Reshaping a minibinder for Replication factor A protein 3

The target is Replication factor A protein 3 from leotiomyceta, possibly a single domain of it: MDQMSTPRVNCGLLNAYVGRNVMVIGKVQQLRGDVALIDADGNITASLNRDSHLLVGNAAQLIGKVNPDLSLKVLTSMDLGSNVDMSLCRSVVEVAQKLKPMFESEPSQQH

The starting binder has 88 residues: MVELALSQARRLLRLLEEEKKPFAPLAQFVQEMIDRLEEMDRAGEVTRELLKAFYEGAEHLAREFVKRTGKGVPLAEEIERAIEENFN

Modelled complex:
């Protein structure tokens, strides 16, 4: 539902999305309690919810809200396994950012 | 030109789906590109600048697929040619 309004970003883009929901795909570097360190062209601290089932060393898709300190409050997460090419994920973010009008506004957005 | 962009993106999607799991995140994104362009085209909202960016994005992703698989070179070249012929 909100995928069309959920921009794909990496660490370096978070400051442009404070207060908004974003999608991040990154490698899980560390899990401690309900906090994960996620590498998506830079390290992101993610506050996980109870439904999170992440594994260190795997890639994960996170949807969450960007906090002012540039951490991510995770709403949903999905384990993507260990066979994800992170440079391909970087390319997806690059293309998505060039296509912002397609992905960061509602279709038929009107007043 | 929107129909050519969609045709080329659908060919890329088919190649990605044939390679299955390593490319599932990319296939999902390409499917979203297709769906959004179709929707915007029906609404009359596709600008020349957006369409150029769509072709350039599709070429970028096709080239990444070629790098990893060796497949899809003709598609990548067709997209590049379409860009050169219509947006130079």
């Amino acid at each position: 539902m909100d995928q069309m309004s959920t921009p794909r970003v990496n660490c370096g883009l978070l400051n442009a999305y404070v207060g908004r929901n974003v999608m991040v795909i990154g490698k899980v570097q560390q899990l401690r309690g309900d906090v994960a360190l996620i590498d998506a062209d830079g390290n992101i601290t993610a506050s996980l919810n109870r439904d999170s089932h992440l594994l260190v060393g795997n890639a994960a898709q996170l949807i969450g809200k960007v906090n002012p300190d540039l951490s991510l409050k995770v709403l949903t997460s999905m384990d993507l396994g260990s066979n994800v090419d992170m440079s391909l994920c970087r390319s997806v973010v690059e293309v998505a950012q060039k296509l912002k009008p397609m992905f960061e506004s509602e279709p038929s957005q009107q007043h | 030109m929107v129909e050519l962009a969609l045709s080329q993106a659908r060919r890329l999607l088919r190649l990605l789906e044939e390679e299955k799991k390593p490319f599932a995140p990319l296939a999902q994104f390409v499917q979203e590109m297709i769906d959004r362009l179709e929707e915007m085209d029906r609404a009359g909202e596709v600008t020349r600048e957006l369409l150029k960016a769509f072709y350039e994005g599709a070429e970028h992703l096709a080239r990444e697929f070629v790098k990893r698989t060796g497949k899809g070179v003709p598609l990548a070249e067709e997209i590049e040619r379409a860009i050169e012929e219509n947006f130079n």

Every structure and outcome here is a computed prediction, with no experimental measurement behind it.

What happens when the binder takes Phe29→Leu and His60→Gln? The mutant ranks better and becomes the parent sequence, on which later swaps are made. Leu29, in binder helix 2, touches the same target residues as the ring it replaces: Arg8, Val92, Val95, Ala96 and Phe103. In helix 3, Gln60 keeps histidine's hydrogen bond to target Ser91 and adds bonds to Glu94 and Lys98. Its amide may explain the gain, though neither swap is tested alone.

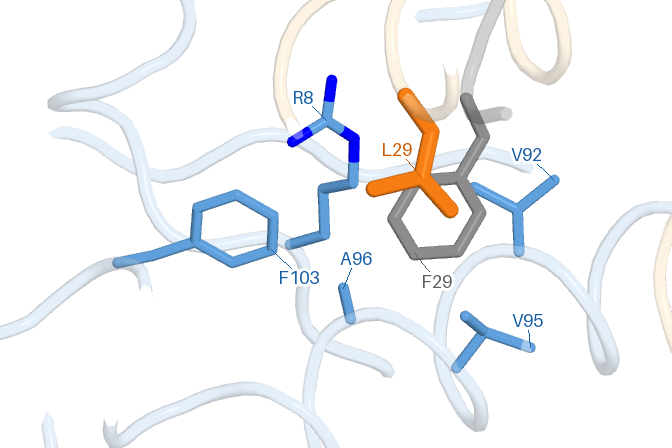
Phe29→Leu, with the old side chain in gray, the new one in orange and target residues, including Val92, Val95 and Phe103, in blue. Each close-up shows one of several predicted models, with close polar atoms joined by dashes; only those that persist from model to model count as bonds in the text.

How do Glu32→Ala and Ala53→Asp fare? They are predicted to be neutral, so the parent sequence stays. Ala32 gives up a salt bridge to target Arg8, while Asp53 moves against target Lys98 and binder Glu56 forms a salt bridge with that lysine. One charge pair may compensate for the other.

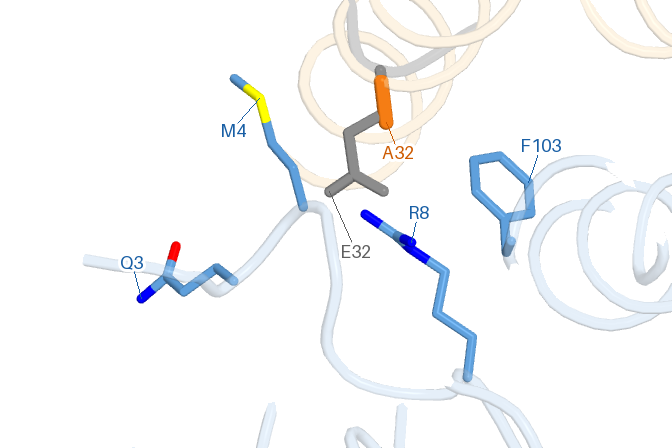
Glu32→Ala beside target Met4, Arg8 and Phe103.

What about Pro25→Ala with Arg68→Lys? This mutant ranks far worse. Binder Pro25 rests on target Leu80, whereas alanine only grazes Ile25 and Val92. Lys68 preserves arginine's salt bridge to target Asp85 and adds a hydrogen bond to Ser87. The lost proline packing looks the likelier cause, but the swaps are not separated.

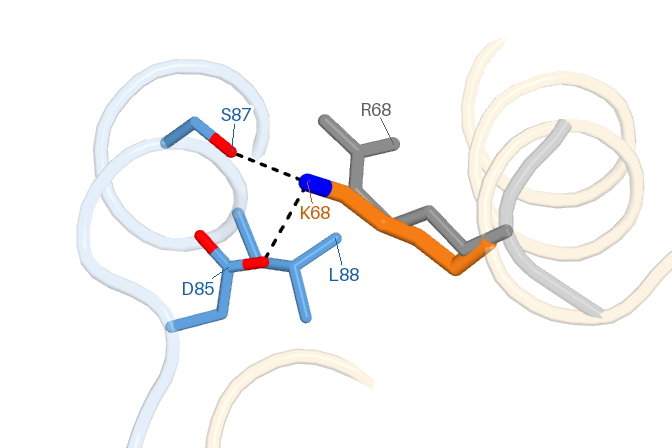
Arg68→Lys near target Asp85, Ser87 and Leu88, with the old binder overlaid on the new pose.

What do Lys21→Gly and Glu59→Gln do? The pair is predicted to be deleterious. Glycine has no side chain to lay on target Leu80, and binder Pro25 also leaves that residue for Val84. Binder position 59 makes no lasting contact in either form, which points tentatively to the glycine.

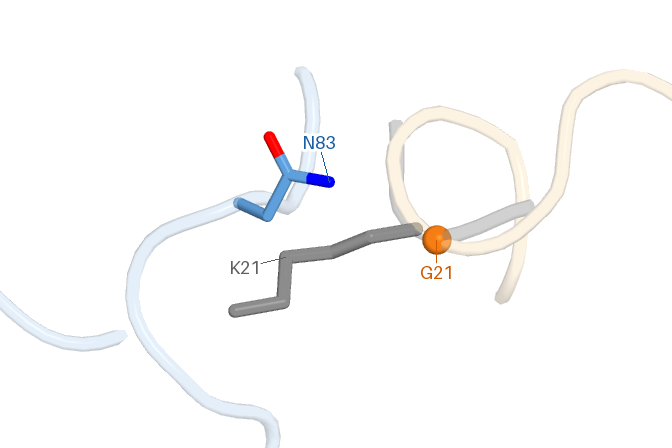
Lys21→Gly near target Asn83, with the old binder overlaid on the new pose.

How does the binder respond to Lys21→Arg, Met33→Ser, Leu50→Gln and Glu64→Arg? It is predicted to bind far worse. Arg21 and Gln50 still reach target Leu80 and Met102, respectively, but the small, polar Ser33 loses methionine's hold on target Leu99. Arg64 keeps a hydrogen bond to target Ser91 while dropping glutamate's bond to Ser87 and its packing on Leu88. Several losses may add up here.

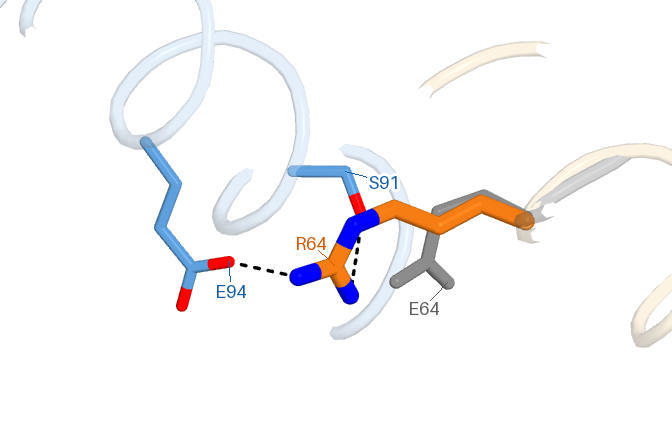
Glu64→Arg near target Ser91 and Glu94, with the old binder overlaid on the new pose.

What comes of Gln60→Asn and Glu64→Ile, both in helix 3? The mutant ranks worse. Asparagine is one carbon shorter than glutamine and loses the hydrogen bonds to target Ser91, Glu94 and Lys98. Isoleucine still touches target Leu88, but its side chain cannot bond to Ser87 or Ser91. Losing these polar contacts together plausibly accounts for the drop.

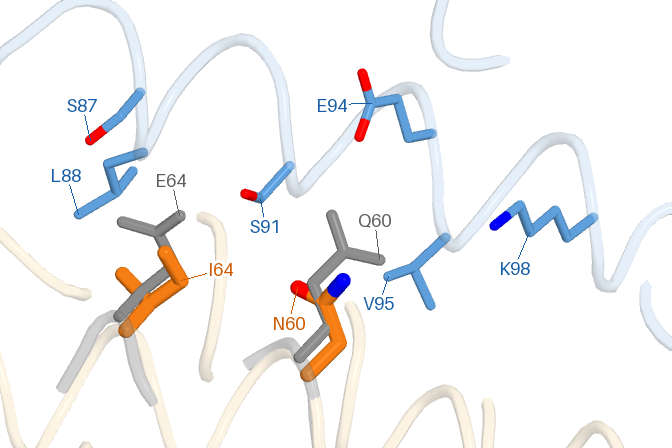
Gln60→Asn and Glu64→Ile facing target Ser87, Leu88, Ser91, Glu94 and Lys98.

Where do Pro25→His, Met33→Ala, Gln60→Tyr and Lys67→Tyr lead? They are predicted to be strongly deleterious. His25 still meets target Leu80, Tyr60 bonds to target Ser91 and Glu94 but not Lys98, and Tyr67 finds no stable partner. Ala33 only brushes target Leu99, where methionine packs. Replacing binder Pro25 and shrinking Met33 each recur in large drops, making both suspect without isolating either.

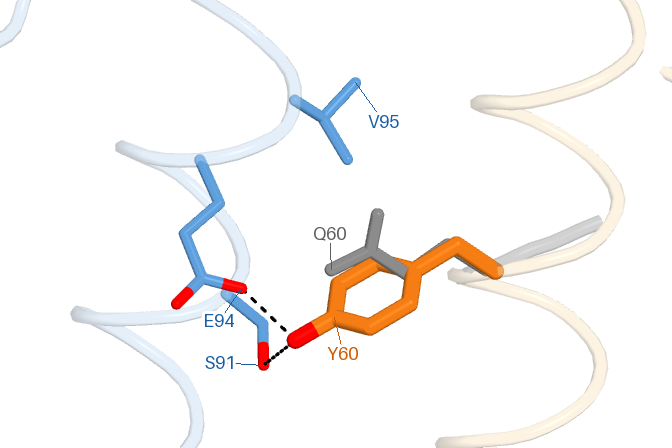
Gln60→Tyr near target Ser91, Glu94 and Val95, with the old binder overlaid on the new pose.

What if Lys21→Gly is paired with Leu50→Ile? Predicted binding is worse. Ile50 keeps leucine's contact with target Met102, but binder positions 21 and 25 again let go of target Leu80. A new backbone hydrogen bond from binder Pro22 to target Asp85 does not rescue the mutant. The repeat implicates glycine, which can also loosen a helix.

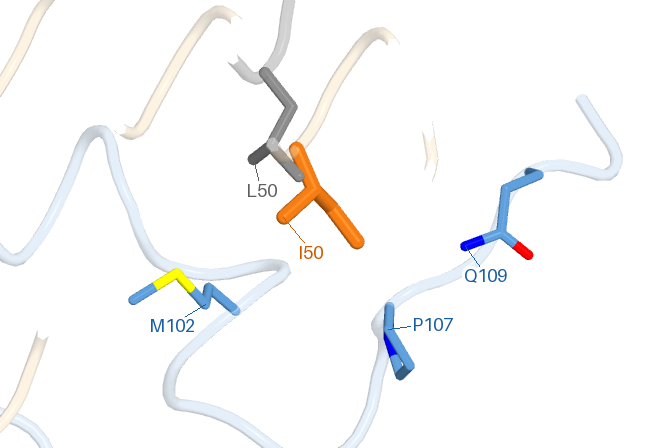
Leu50→Ile near target Met102, Pro107 and Gln109.

How do Leu26→Pro, Met40→Phe, Ala43→Arg and Arg68→Glu perform together? They are predicted to be beneficial, and all four enter the parent sequence. Pro26 retains contact with target Leu88 and Val92, Phe40 takes over methionine's contact with target Met102, and Arg43 has no consistent partner. Elsewhere, binder Phe23, Met33 and Leu61 gain packing on target Leu88, Met102 and Val92, respectively. Glu68 trades a salt bridge with target Asp85 for a close approach of like charges, so the broader nonpolar fit may be outweighing an electrostatic cost.

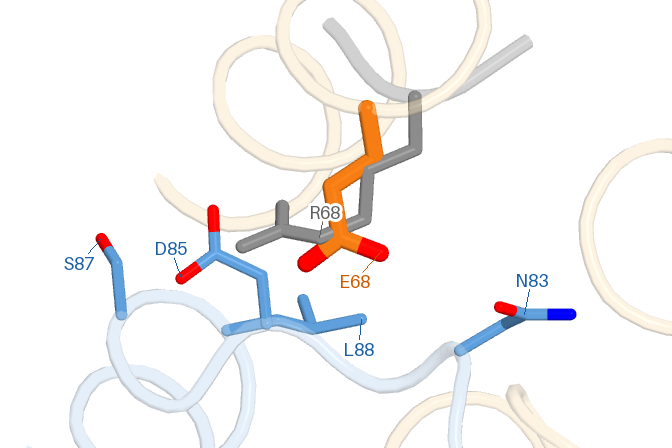
Arg68→Glu beside target Asp85, Ser87 and Leu88.

What is the effect of Lys21→Phe with Met33→Gln? The mutant ranks worse than the new parent sequence. Phe21 leaves target Leu80 and only skims Leu88. Gln33 keeps target Leu99 and Phe103 but loses Val95 and Met102. Although similar to methionine in length, glutamine is polar and probably suits this greasy patch less well.

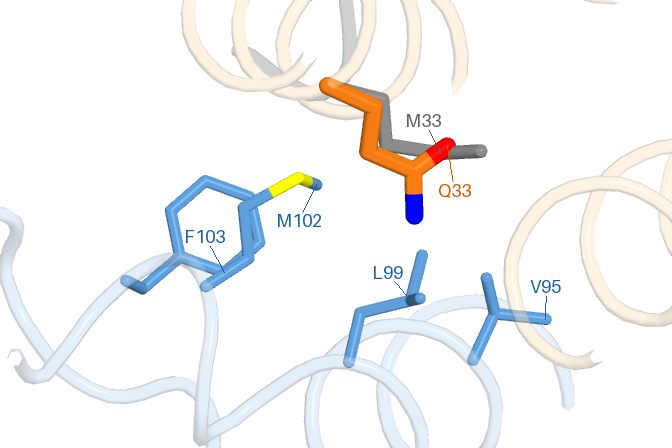
Met33→Gln among target Val95, Leu99, Met102 and Phe103.

What happens when two acids turn nonpolar, with Glu32→Leu and Glu64→Phe? The design is predicted to bind worse. Leu32 touches target Ser5 and Phe103 but forfeits the salt bridge to Arg8. Phe64 lies across target Ser87, Leu88 and Ser91 without glutamate's hydrogen bond to Ser87. The added packing apparently fails to repay the lost polar contacts.

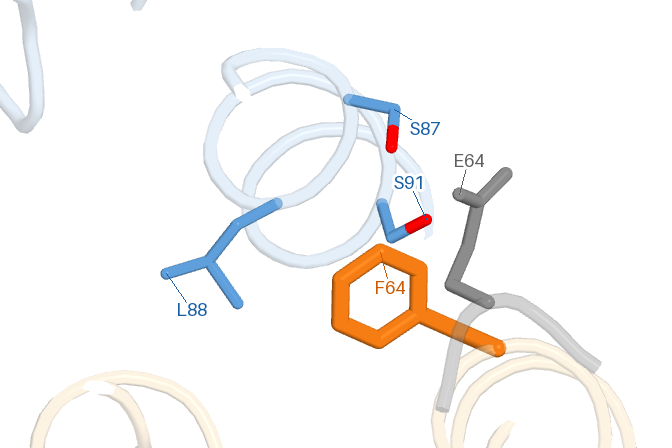
Glu64→Phe against target Ser87, Leu88 and Ser91.

And Leu50→Ile with Glu64→Gln? The ranking is about the same, and the parent sequence is kept. Gln64 reproduces glutamate's hydrogen bond to target Ser87 and its contact with Leu88, suggesting that the charge is dispensable. Binder Ile50 and Phe54 ease away from target Met102 at little apparent cost.

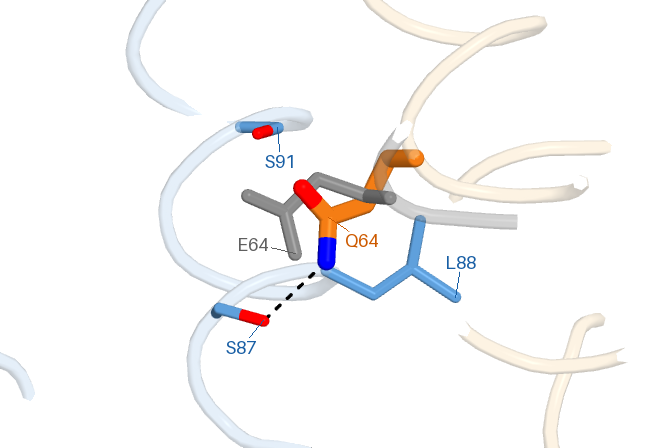
Glu64→Gln against target Ser87, Leu88 and Ser91.

What follows from Pro22→Ala and Leu29→Phe? This mutant ranks better and becomes the parent sequence. Where Pro22 hardly reaches the target, Ala22 makes a backbone-to-backbone hydrogen bond with target Asp85. Binder Phe23 gains contact with Asp85 too, while binder Lys21 and Pro25 leave target Leu80 and Pro25 settles on Val84 and Cys89. The restored Phe29 has the same neighbors as leucine and may fill the space more fully. Either swap could be responsible.

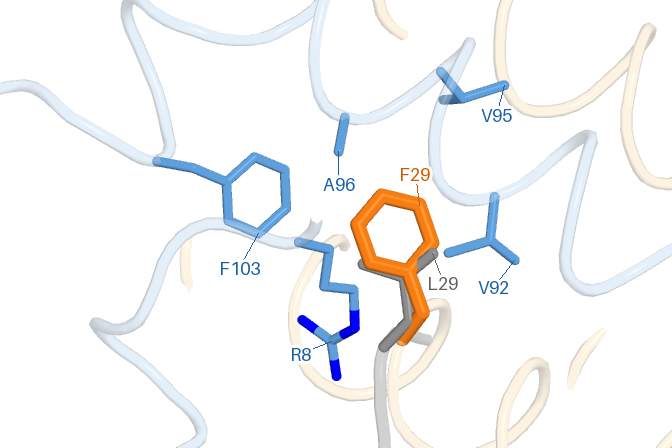
Leu29→Phe among target Arg8, Val92, Val95, Ala96 and Phe103.

How do Ala22→Leu, Phe29→Glu, Arg36→Val and Phe65→Ile turn out? They rank far worse. The mutant cannot be placed reliably on the target, so its contacts are unknown. In the parent sequence, Ala22 bonds to target Asp85, Arg36 bonds to the backbone of target Met102, and Phe65 touches target Leu88. Any of these could be disturbed, and a charge in the largely nonpolar site of binder Phe29 is another plausible problem.

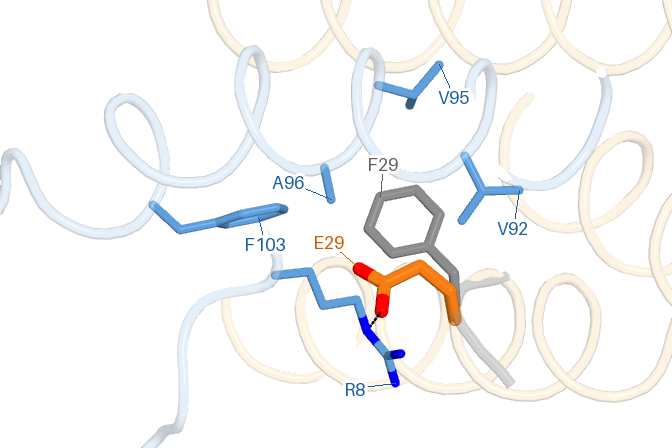
Phe29→Glu with target Arg8, Val92, Val95, Ala96 and Phe103.

What do the prolines of Ala22→Pro and Gln60→Pro bring? They are predicted to be deleterious. Pro22 keeps the backbone bond to target Asp85. Pro60 still touches target Val95 but loses the bonds to Glu94 and Lys98. Proline also lacks the backbone NH that a helix relies on, so it may strain binder helix 3.

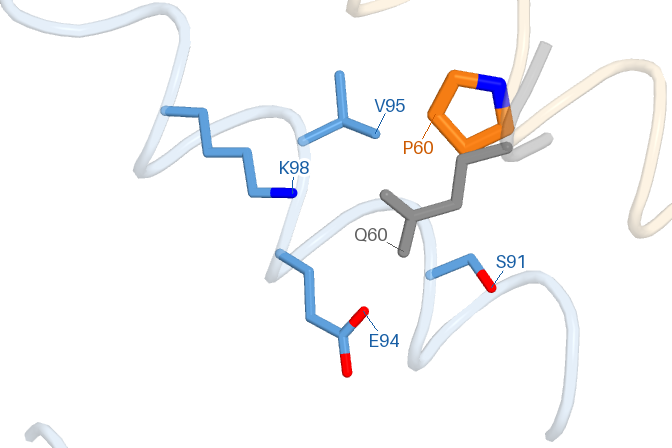
Gln60→Pro facing target Ser91, Glu94, Val95 and Lys98.

What if four side chains shrink, through Ala22→Gly, Phe29→Ala, Phe40→Leu and Glu68→Asp? The result ranks worse. Ala29 retains only target Val92 from the ring's broad footprint, and Leu40 scarcely reaches target Met102. Gly22 adds a backbone bond to target Asn83, and Asp68 bonds to target Ser87 while staying near Asp85. The lost aromatic packing seems to outweigh these additions.

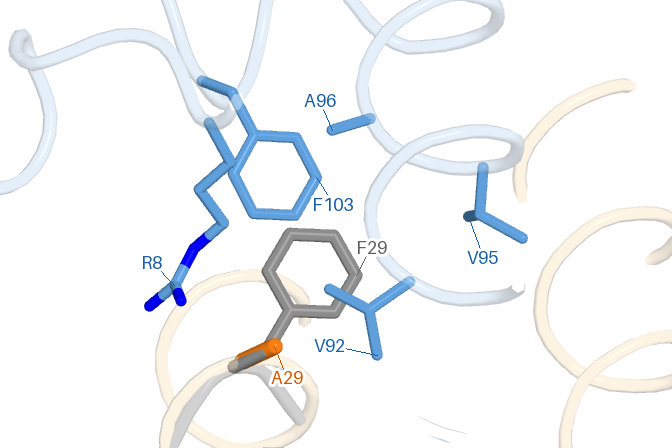
Phe29→Ala among target Arg8, Val92, Val95, Ala96 and Phe103.

How do Ala22→Gln and Gln60→Val compare with the parent sequence? They are predicted to be neutral and are not carried forward. Gln22 keeps the backbone bond to target Asp85. Val60, like proline, touches target Val95 without bonding to Glu94 or Lys98. Those bonds therefore look dispensable here, and backbone strain becomes the likelier explanation for the Pro60 mutant.

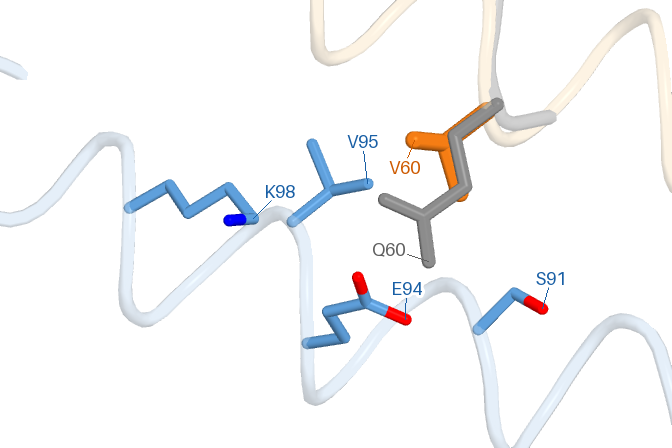
Gln60→Val facing target Ser91, Glu94, Val95 and Lys98.

The best design carries Pro22→Ala, Leu26→Pro, Met40→Phe, Ala43→Arg, His60→Gln and Arg68→Glu, with position 29 back at phenylalanine. It ranks far better than the start and has a confidently predicted interface: MVELALSQARRLLRLLEEEKKAFAPPAQFVQEMIDRLEEFDRRGEVTRELLKAFYEGAEQLAREFVKETGKGVPLAEEIERAIEENFN

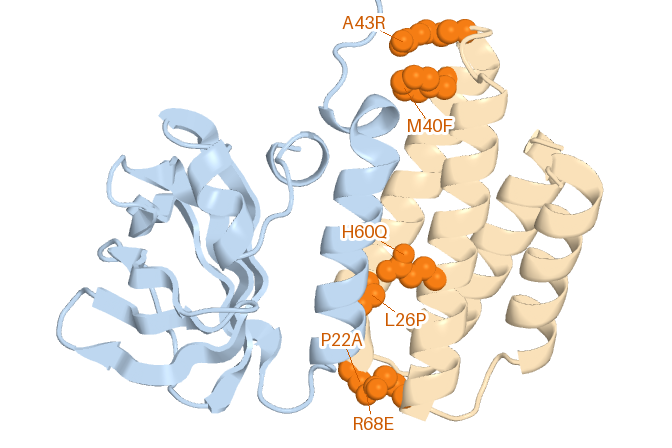
The final complex, with the target in pale blue, the binder in pale orange and side chains that differ from the start as orange spheres.

For this target, the predictions favor a nonpolar face on binder helices 2 and 3 that covers target Leu88, Val92, Val95, Leu99, Met102 and Phe103. At its center they favor a large hydrophobic residue at binder position 29, phenylalanine or leucine, and methionine at 33. Binder Phe23, Pro26, Leu61 and Phe65 surround target Leu88, while binder Arg36, Phe40, Leu50 and Phe54 gather around target Met102. Pro25 appears worth keeping, and binder position 22 reaches target Asp85 through its backbone with a variety of side chains.

At the polar rim, the predictions favor glutamate or glutamine at binder position 64. Glutamine suits binder position 60, with valine apparently tolerated, and binder Glu32 pairs with target Arg8, though that bridge is not essential. Mutants rank worse when they carry glycine at 21, a replacement for Pro25, a tiny or charged residue at 29, a small or polar one at 33, proline at 60, or arginine or a nonpolar residue at 64. Because every mutant combines swaps, each of these preferences remains an inference.